# Side-chain variation in a minibinder against a Lactococcus IrrE-like protein

The surface covered by the binder consisted mainly of β-strands and their adjoining loops, where hydrophobic side chains lay among polar and charged ones. It belonged to an IrrE N-terminal-like domain-containing protein from Lactococcus. The 88-residue minibinder met it chiefly through helices 3 and 4 and a C-terminal loop.

Target sequence: MKSVQEILQETGCTIIWNHSNAKGLYIKELNCIYLSLDYEELETKSFLYHECGHLLSEDTKAQLKSVELKQERKANDFMIGACIDEVAPDYEDCPYLLTACEIISRFNLPEKLFDDITVAIKNYLVKHNWVS

Starting binder sequence: MPFKDFSDEERRARLRRVAKEYLEGKYTDEQLEELLDVLMTPENKKITNRIVDEYTKQGYSADLLLGMIAMAFFVRMFRPKAGLERGR

In silico complex, binder last:
Amino acid sequence: MKSVQEILQETGCTIIWNHSNAKGLYIKELNCIYLSLDYEELETKSFLYHECGHLLSEDTKAQLKSVELKQERKANDFMIGACIDEVAPDYEDCPYLLTACEIISRFNLPEKLFDDITVAIKNYLVKHNWVS
Amino acid sequence: MPFKDFSDEERRARLRRVAKEYLEGKYTDEQLEELLDVLMTPENKKITNRIVDEYTKQGYSADLLLGMIAMAFFVRMFRPKAGLERGR
């Protein structure tokens, strides 16, 4: 998968930083992602990864709730994968410590994502032959 | 009054105030005036009005949206520091 940095370079998307309790926002019309300065580094990266999910899908405001929910689910799936990719190298010698609880704690992710993160970790471990 | 209905004088004044706030003094007077000139073009007024109208319906404040728009244009016009990492 392309890295977030590669995606930003290829799309020309601009990251804008300022203080706000709005965590992050992708605005397609400006080709920009807004990120708040008021959060910790890894938590902020999760906001960026979520908005990059919207960027990759070229999401606009959905009229239907079902479409909106699908857009959010896809953005969360991209975020989860990017968060795992970010920290997984730290666990090469101890893959049993790469757990959904660990990912949620490090990035301060919503607990409701536990099952999705668990599946994503399993897929990562299989892909990299870290299972036996 | 909706931002789209501001006179040019009122619109430029509002954009100046918001740009100063969100750029946090990291601009020259020349850069600020160039930014405002660009934002006041008919094409950019249309884009700005659409964003403000659509996203205020979602609950975002107009000043936040105008600040984000001003910052986006400023970065592209003058290319200050940008990237994945926060500035040091």
């Amino acid at each position: 998968m392309k890295s977030v940095q590669e995606i930003l370079q290829e799309t020309g998307c601009t990251i804008i930083w300022n203080h706000s309790n709005a965590k992050g926002l992708y605005i397609k019309e400006l080709n920009c992602i807004y990120l708040s300065l008021d959060y910790e580094e890894l938590e902020t990266k999760s906001f960026l990864y979520h908005e990059c999910g919207h960027l990759l899908s070229e999401d606009t405001k959905a009229q239907l709730k079902s479409v909106e929910l699908k857009q959010e689910r896809k953005a969360n799936d991209f975020m989860i994968g990017a968060c795992i990719d970010e920290v997984a190298p730290d666990y090469e010698d101890c893959p049993y410590l790469l757990t959904a609880c660990e990912i949620i704690s490090r990035f301060n992710l919503p607990e409701k994502l536990f099952d999705d993160i668990t599946v994503a970790i399993k897929n990562y471990l299989v892909k990299h032959n870290w299972v036996s | 009054m909706p931002f789209k209905d501001f006179s040019d004088e009122e619109r430029r004044a509002r954009l100046r105030r918001v740009a100063k706030e969100y750029l946090e003094g990291k601009y020259t007077d020349e850069q600020l005036e160039e930014l405002l000139d660009v934002l006041m073009t008919p094409e950019n007024k249309k884009i700005t009005n659409r964003i403000v109208d659509e996203y205020t319906k979602q609950g975002y404040s107009a000043d936040l949206l105008l600040g984000m728009i001003a910052m986006a244009f400023f970065v592209r016009m003058f290319r200050p520091k940008a990237g994945l990492e926060r500035g040091r």

All structures and outcomes described here were predicted by a model, and none came from experiment. Each candidate was made from, and compared with, the best design up to that point, termed the reference. Mutations always refer to the binder.

## Helices 3 and 4 against the strands and loops

The first candidate carried M68N in helix 4, replacing a methionine that rested on target L25, I27 and Y34. Its predicted effect on binding, judged against the reference, was neutral. N68 kept Y34, adding a backbone hydrogen bond to it, and also bonded to target N18, which lost its contacts with binder Y22. The polar gains may have offset the losses, and the starting design remained the reference.

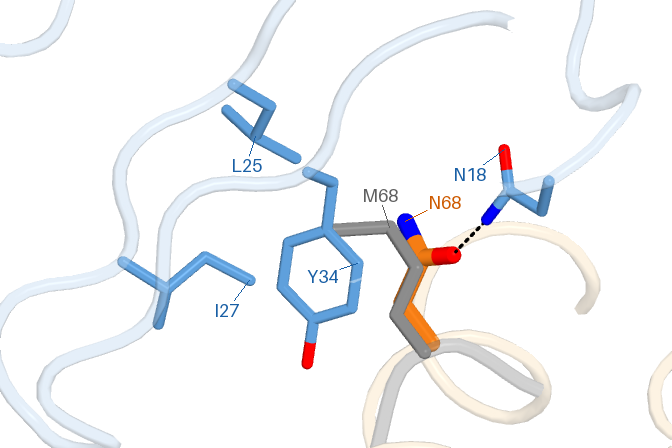
M68N beside target N18, L25, I27 and Y34, with the old side chain gray, the new one orange and target residues blue. Here and below, any dashes link polar atoms that lie close in one sampled model; the text follows the consensus of the predictions, so the two can differ.

In helix 3, E54Y replaced a glutamate lying against target K61. The computed verdict was neutral for binding. The tyrosine retained that contact and bonded to the backbone of target A62, but binder I51 and Q58 each gave up packing, perhaps cancelling the benefit.

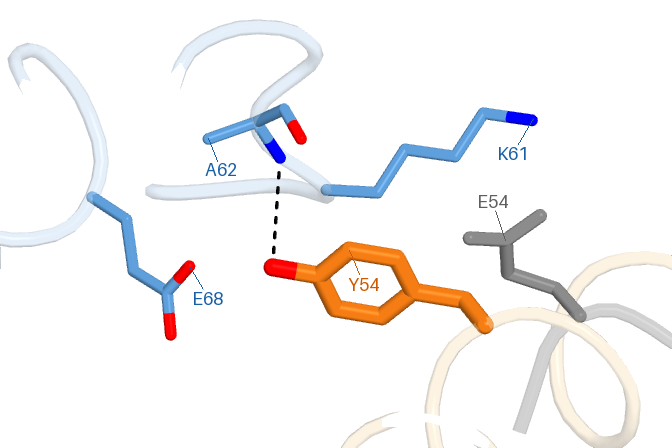
E54Y with target K61, A62 and E68.

R50M, one turn earlier, removed an arginine that only grazed target E29. In the modelled complex, this was an affinity-neutral change. Methionine was just as loosely engaged, suggesting that the positive charge had contributed little.

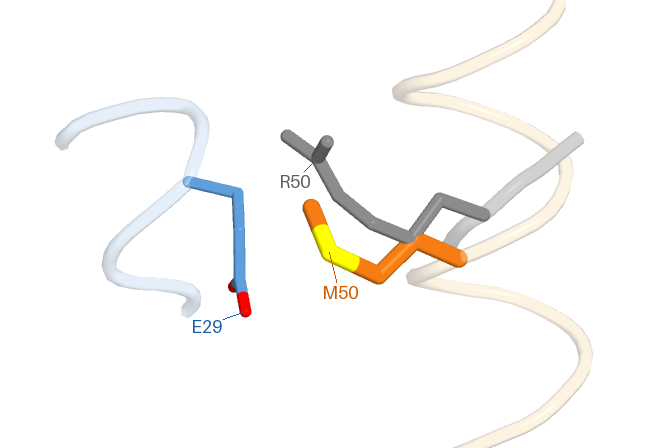
R50M next to target E29.

R50H/E54F altered both positions, the first near target E29 and the second against target K61. The candidate was predicted to bind no differently from the reference. H50 packed against E29 and formed a hydrogen bond with it, while F54 preserved the K61 contact. The added bond brought no evident net advantage in this pairing.

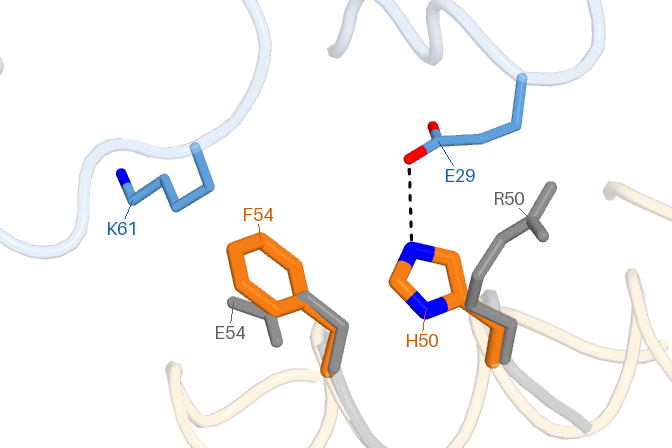
R50H/E54F with target E29 and K61.

R50H/M68F combined the same histidine with a replacement for the methionine over target L25, I27 and Y34. The predicted effect on binding was an improvement, and both mutations entered the reference. F68 lay against target A22, L25 and Y34, with a backbone hydrogen bond to Y34, while binder H50 and Y55 both bonded to target E29. A broad, rigid ring plausibly suited this hydrophobic patch, although neither mutation was introduced alone.

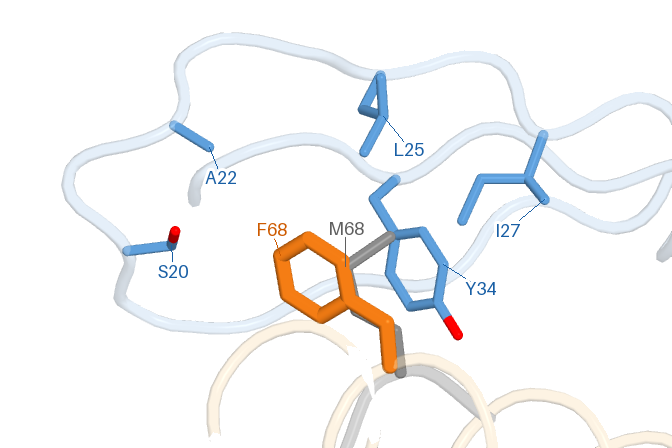
M68F among target S20, A22, L25, I27 and Y34.

## The patch around target L30 and Y34

I69W enlarged a helix 4 residue that, in the new reference, made only glancing contact with target L30 and Y34. It was computed to be strongly destabilizing for binding. Tryptophan reached L30, but binder Y55 lost its hydrogen bond to target E29. The bulky indole may have disturbed the seating of the helices.

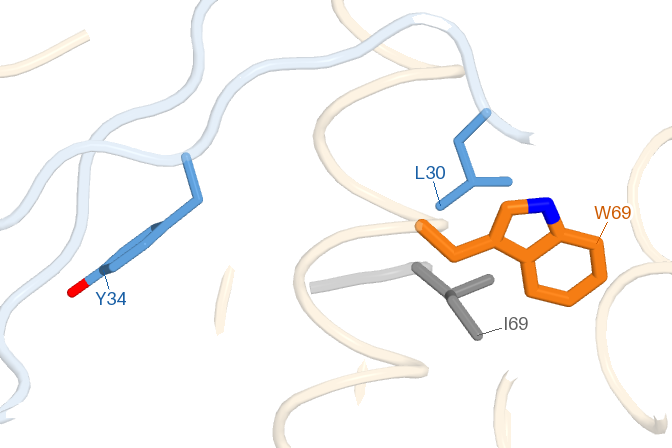
I69W beside target L30 and Y34.

I69Y placed a smaller aromatic residue at the same lightly engaged position. This was modelled as an affinity-reducing change, though a less severe one. Tyrosine also met target L30, while binder R86 lost its packing against target L37. Together, the two candidates suggested limited room for a ring here.

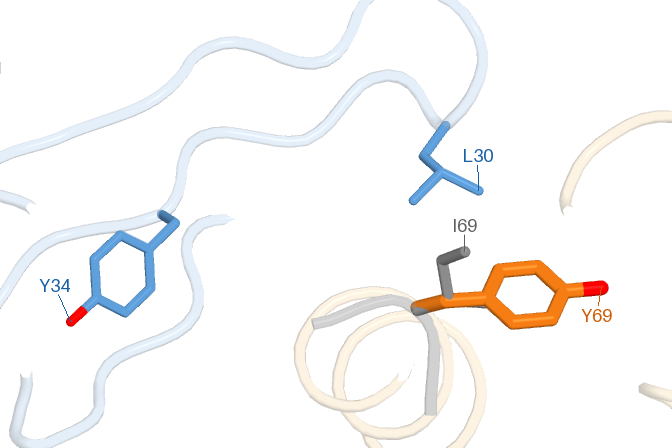
I69Y beside target L30 and Y34.

F68L removed the ring that covered target A22, L25 and Y34. The candidate was predicted to be a weaker binder than the reference. Leucine touched only Y34 and lacked the backbone hydrogen bond, so it probably covered too little of the patch.

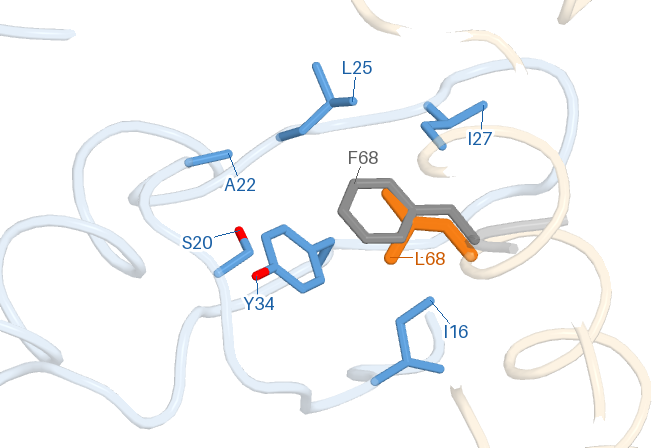
F68L with target A22, L25, Y34 and their neighbours.

I51K introduced a charge into helix 3, where isoleucine nestled against target I27, E29 and L30. The predicted effect was a large reduction in binding. The binder could not be placed reliably, leaving the lysine's contacts unknown. A flexible, charged side chain was presumably a poor substitute between hydrophobic neighbours.

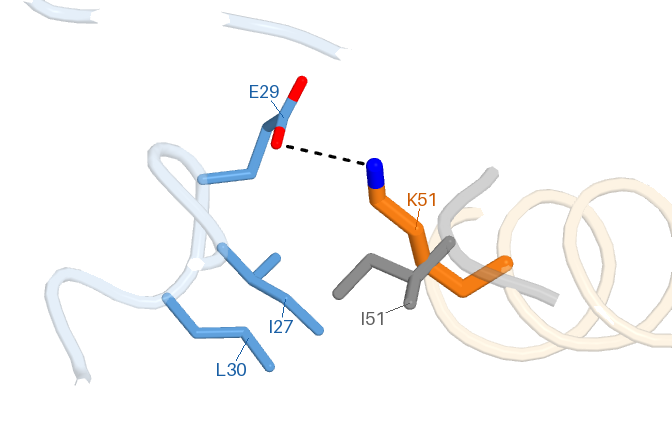
I51K in the region of target I27, E29 and L30.

M71Y/V75I changed two helix 4 residues: a methionine lying on target I16 and N18, and a valine that skimmed target T14 and I16. The pair was computed to destabilize binding. Y71 kept only I16, while I75 settled against T14. A rigid ring may have followed the strand less well than methionine did, but the two effects could not be separated.

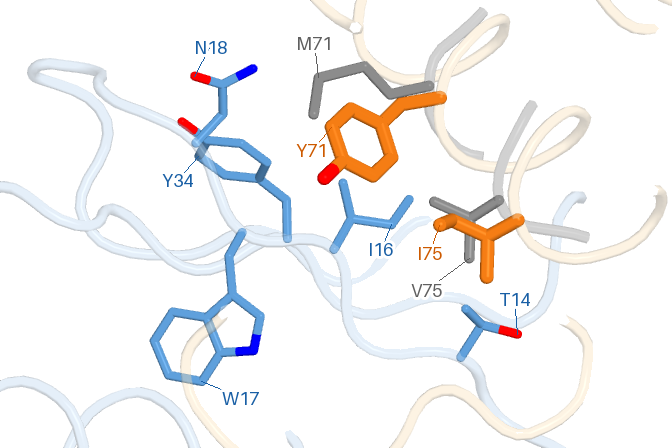
M71Y/V75I with target T14, I16, W17, N18 and Y34.

## The C-terminal loop and the helical contacts near target E29

G83L added a side chain at a loop position that had no persistent contact with the target. It was modelled as affinity-enhancing and was carried forward. The backbone of L83 formed a hydrogen bond with that of target W17. Elsewhere, binder Y55, M71 and A72 gained contacts, while Q58 and R76 lost some. Because leucine restricts the backbone more than glycine does, it may have held the loop alongside the target strand.

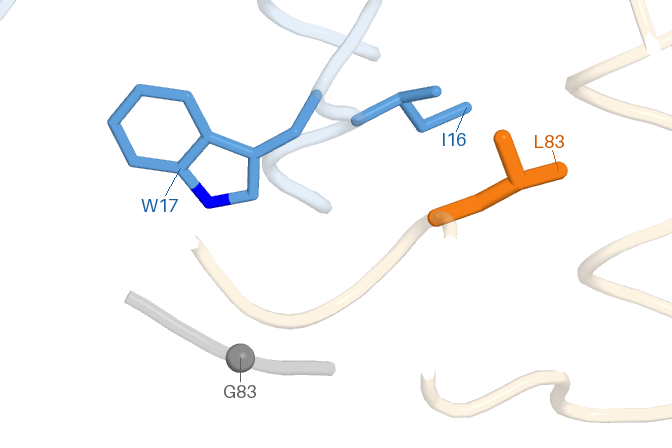
G83L near target I16 and W17, with the old binder superimposed on the new pose.

Y55L/R76F replaced two hydrogen-bonding residues. Binder Y55 had lain on target L25, I27 and E29 and bonded to E29 and the K28 backbone, while binder R76 had bonded to the backbone of target L30. Predicted binding was about the same as that of the reference, which was retained. L55 touched only target I27, and F76 found no lasting partner. The contacts did not explain why these losses were tolerated.

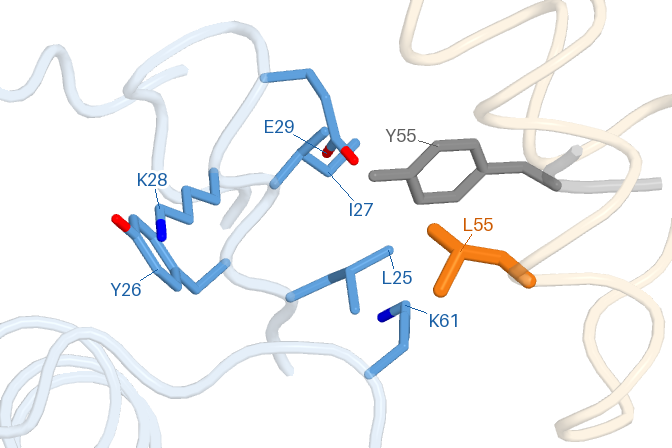
Y55L with target L25, Y26, I27, K28, E29 and K61.

In the loop, L84M/R86M replaced a leucine that brushed target T14, I15 and W17, and an arginine that lay on W17 and bonded to the backbone of target Y39. The predicted effect on binding was a reduction. M84 remained peripheral, and M86 kept W17 but lost the bond. Methionine's side chain cannot donate a hydrogen bond, which offered a likely explanation, though either mutation could have contributed.

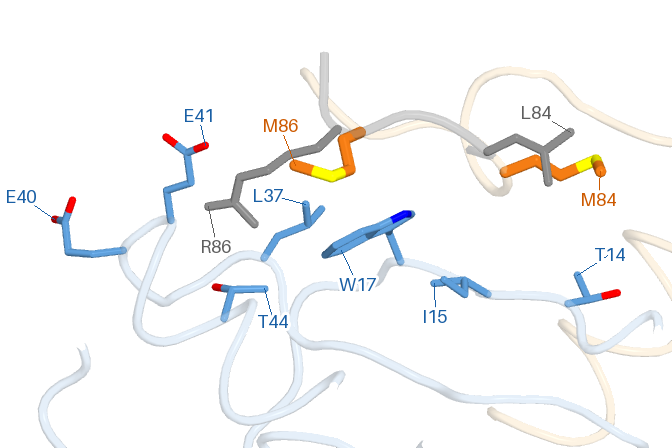
L84M/R86M with target T14, I15, W17, L37 and nearby residues.

I51R again replaced the isoleucine seated against target I27, E29 and L30. It was computed to be strongly destabilizing for binding. Arginine formed a salt bridge with E29 but left both hydrophobic partners. Binder H50 also lost target E29, and binder Y55 lost target I27. The charge pair apparently could not repay this disruption.

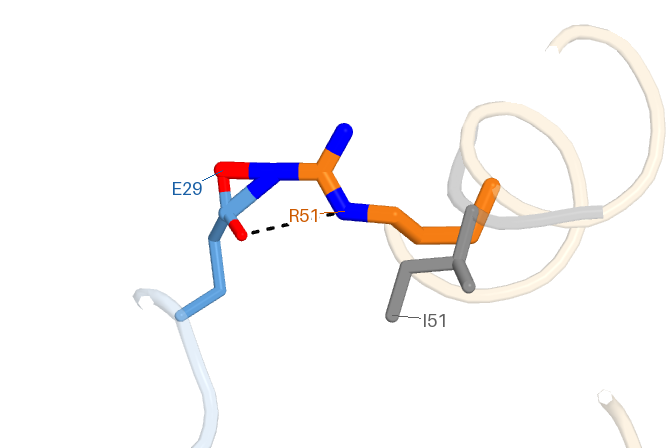
I51R and target E29, with the old binder superimposed on the new pose.

I51Y put an uncharged ring in place of the same isoleucine. In the modelled complex, it reduced affinity greatly. Tyrosine packed on target I27 and E29 and bonded to the latter, but lost L30, and binder H50 and Y55 suffered the same losses as with arginine. The position therefore seemed sensitive to size and shape, beyond any effect of charge.

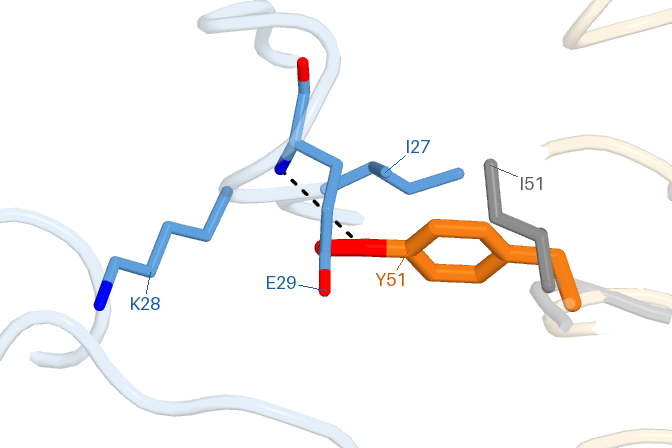
I51Y with target I27, K28 and E29, the old binder overlaid on the new pose.

K81E reversed the charge of a loop residue with no stable target partner. The candidate was predicted to bind more weakly than the reference. E81 likewise stayed clear of the target, although contacts shifted elsewhere, and binder Y55 and F68 lost hydrogen bonds. Longer-range repulsion from the acidic target was possible, but no direct contact accounted for the result.

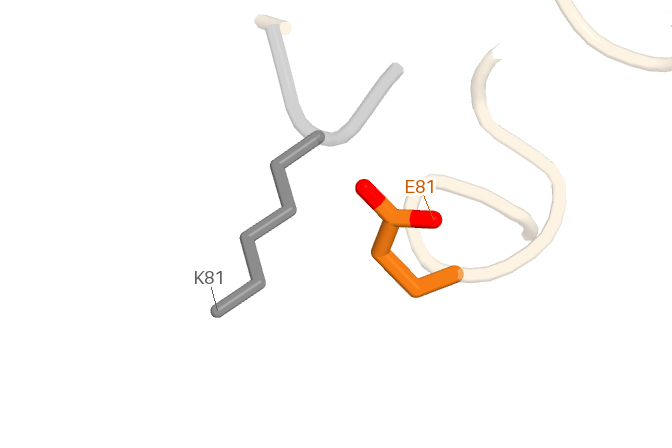
K81E, with the old binder overlaid on the new pose and no target residue near enough to draw.

## The face of helix 4

F68I replaced the ring that by then contacted target S20, L25, I27 and Y34. Its predicted effect on binding was neutral, and F68 stayed in the reference. Isoleucine kept I27 and Y34 without the backbone hydrogen bond, while binder L64 gained contact with Y34. This packing may have compensated in a way that leucine's had not, although the two were tested in different backgrounds.

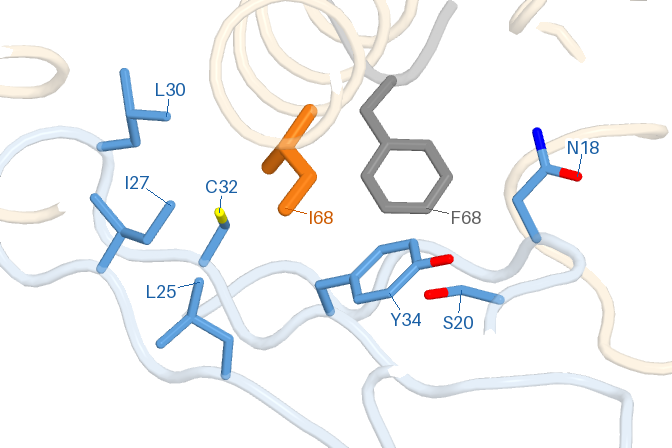
F68I among target S20, L25, I27, Y34 and their neighbours.

A72G removed a methyl group that rested on target L30. The mutation was computed to stabilize binding and was adopted. G72 only lightly touched target I16, C32 and Y34, while binder I69 and F73 both came against L30, and binder F68 lost target I27. Removing the methyl may have let helix 4 settle more favorably, outweighing the usual cost of glycine in a helix.

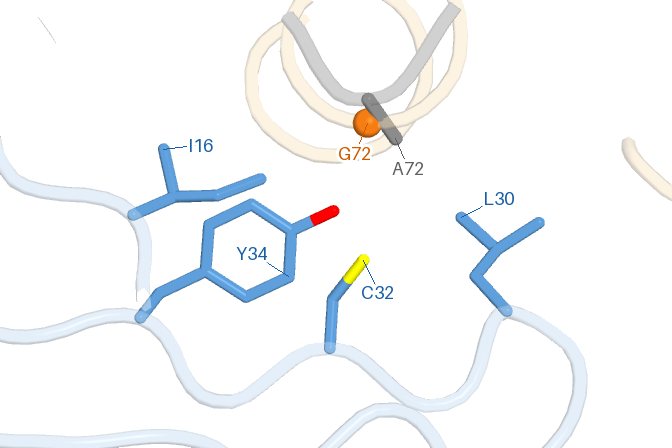
A72G with target I16, L30, C32 and Y34.

## The interface as a whole

The best design carried R50H/M68F/A72G/G83L. It was predicted to bind far better than the starting design, and its interface was modelled with confidence.

Final binder sequence: MPFKDFSDEERRARLRRVAKEYLEGKYTDEQLEELLDVLMTPENKKITNHIVDEYTKQGYSADLLLGFIAMGFFVRMFRPKALLERGR

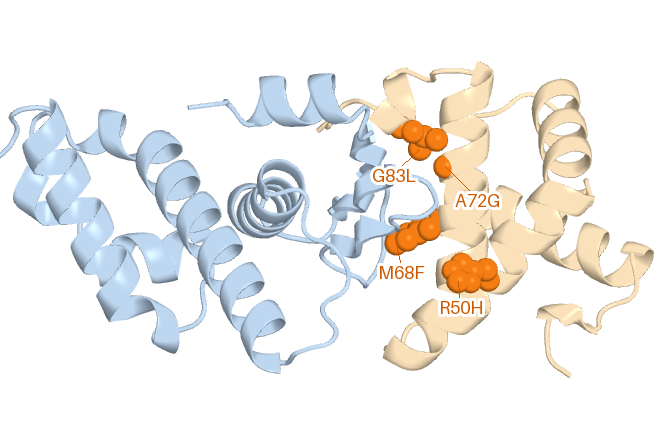
The final complex, with the target pale blue, the binder pale orange and side chains that differ from the start shown as orange spheres.

The predictions favored a close hydrophobic fit bordered by hydrogen bonds. In helix 3, this meant a compact, branched I51 against target I27, E29 and L30, with H50 bonding to E29. In helix 4, it meant phenylalanine at position 68 over target L25 and Y34 (isoleucine was comparable in one background), a modest aliphatic residue at 69 and glycine at 72. Binder M71 and V75 were better kept than replaced together. The loop was favored with L83 pairing its backbone with target W17, and with L84 and R86 retained, the arginine bonding to the backbone of target Y39.

Binder positions 54, 55 and 76 tolerated the substitutions tried. The predictions argued most strongly against long charged residues or tyrosine at 51 and tryptophan at 69, and also against tyrosine at 69, leucine at 68 and glutamate at 81. A new hydrogen bond or salt bridge did not rescue a side chain that disturbed the packing around target I27 and L30.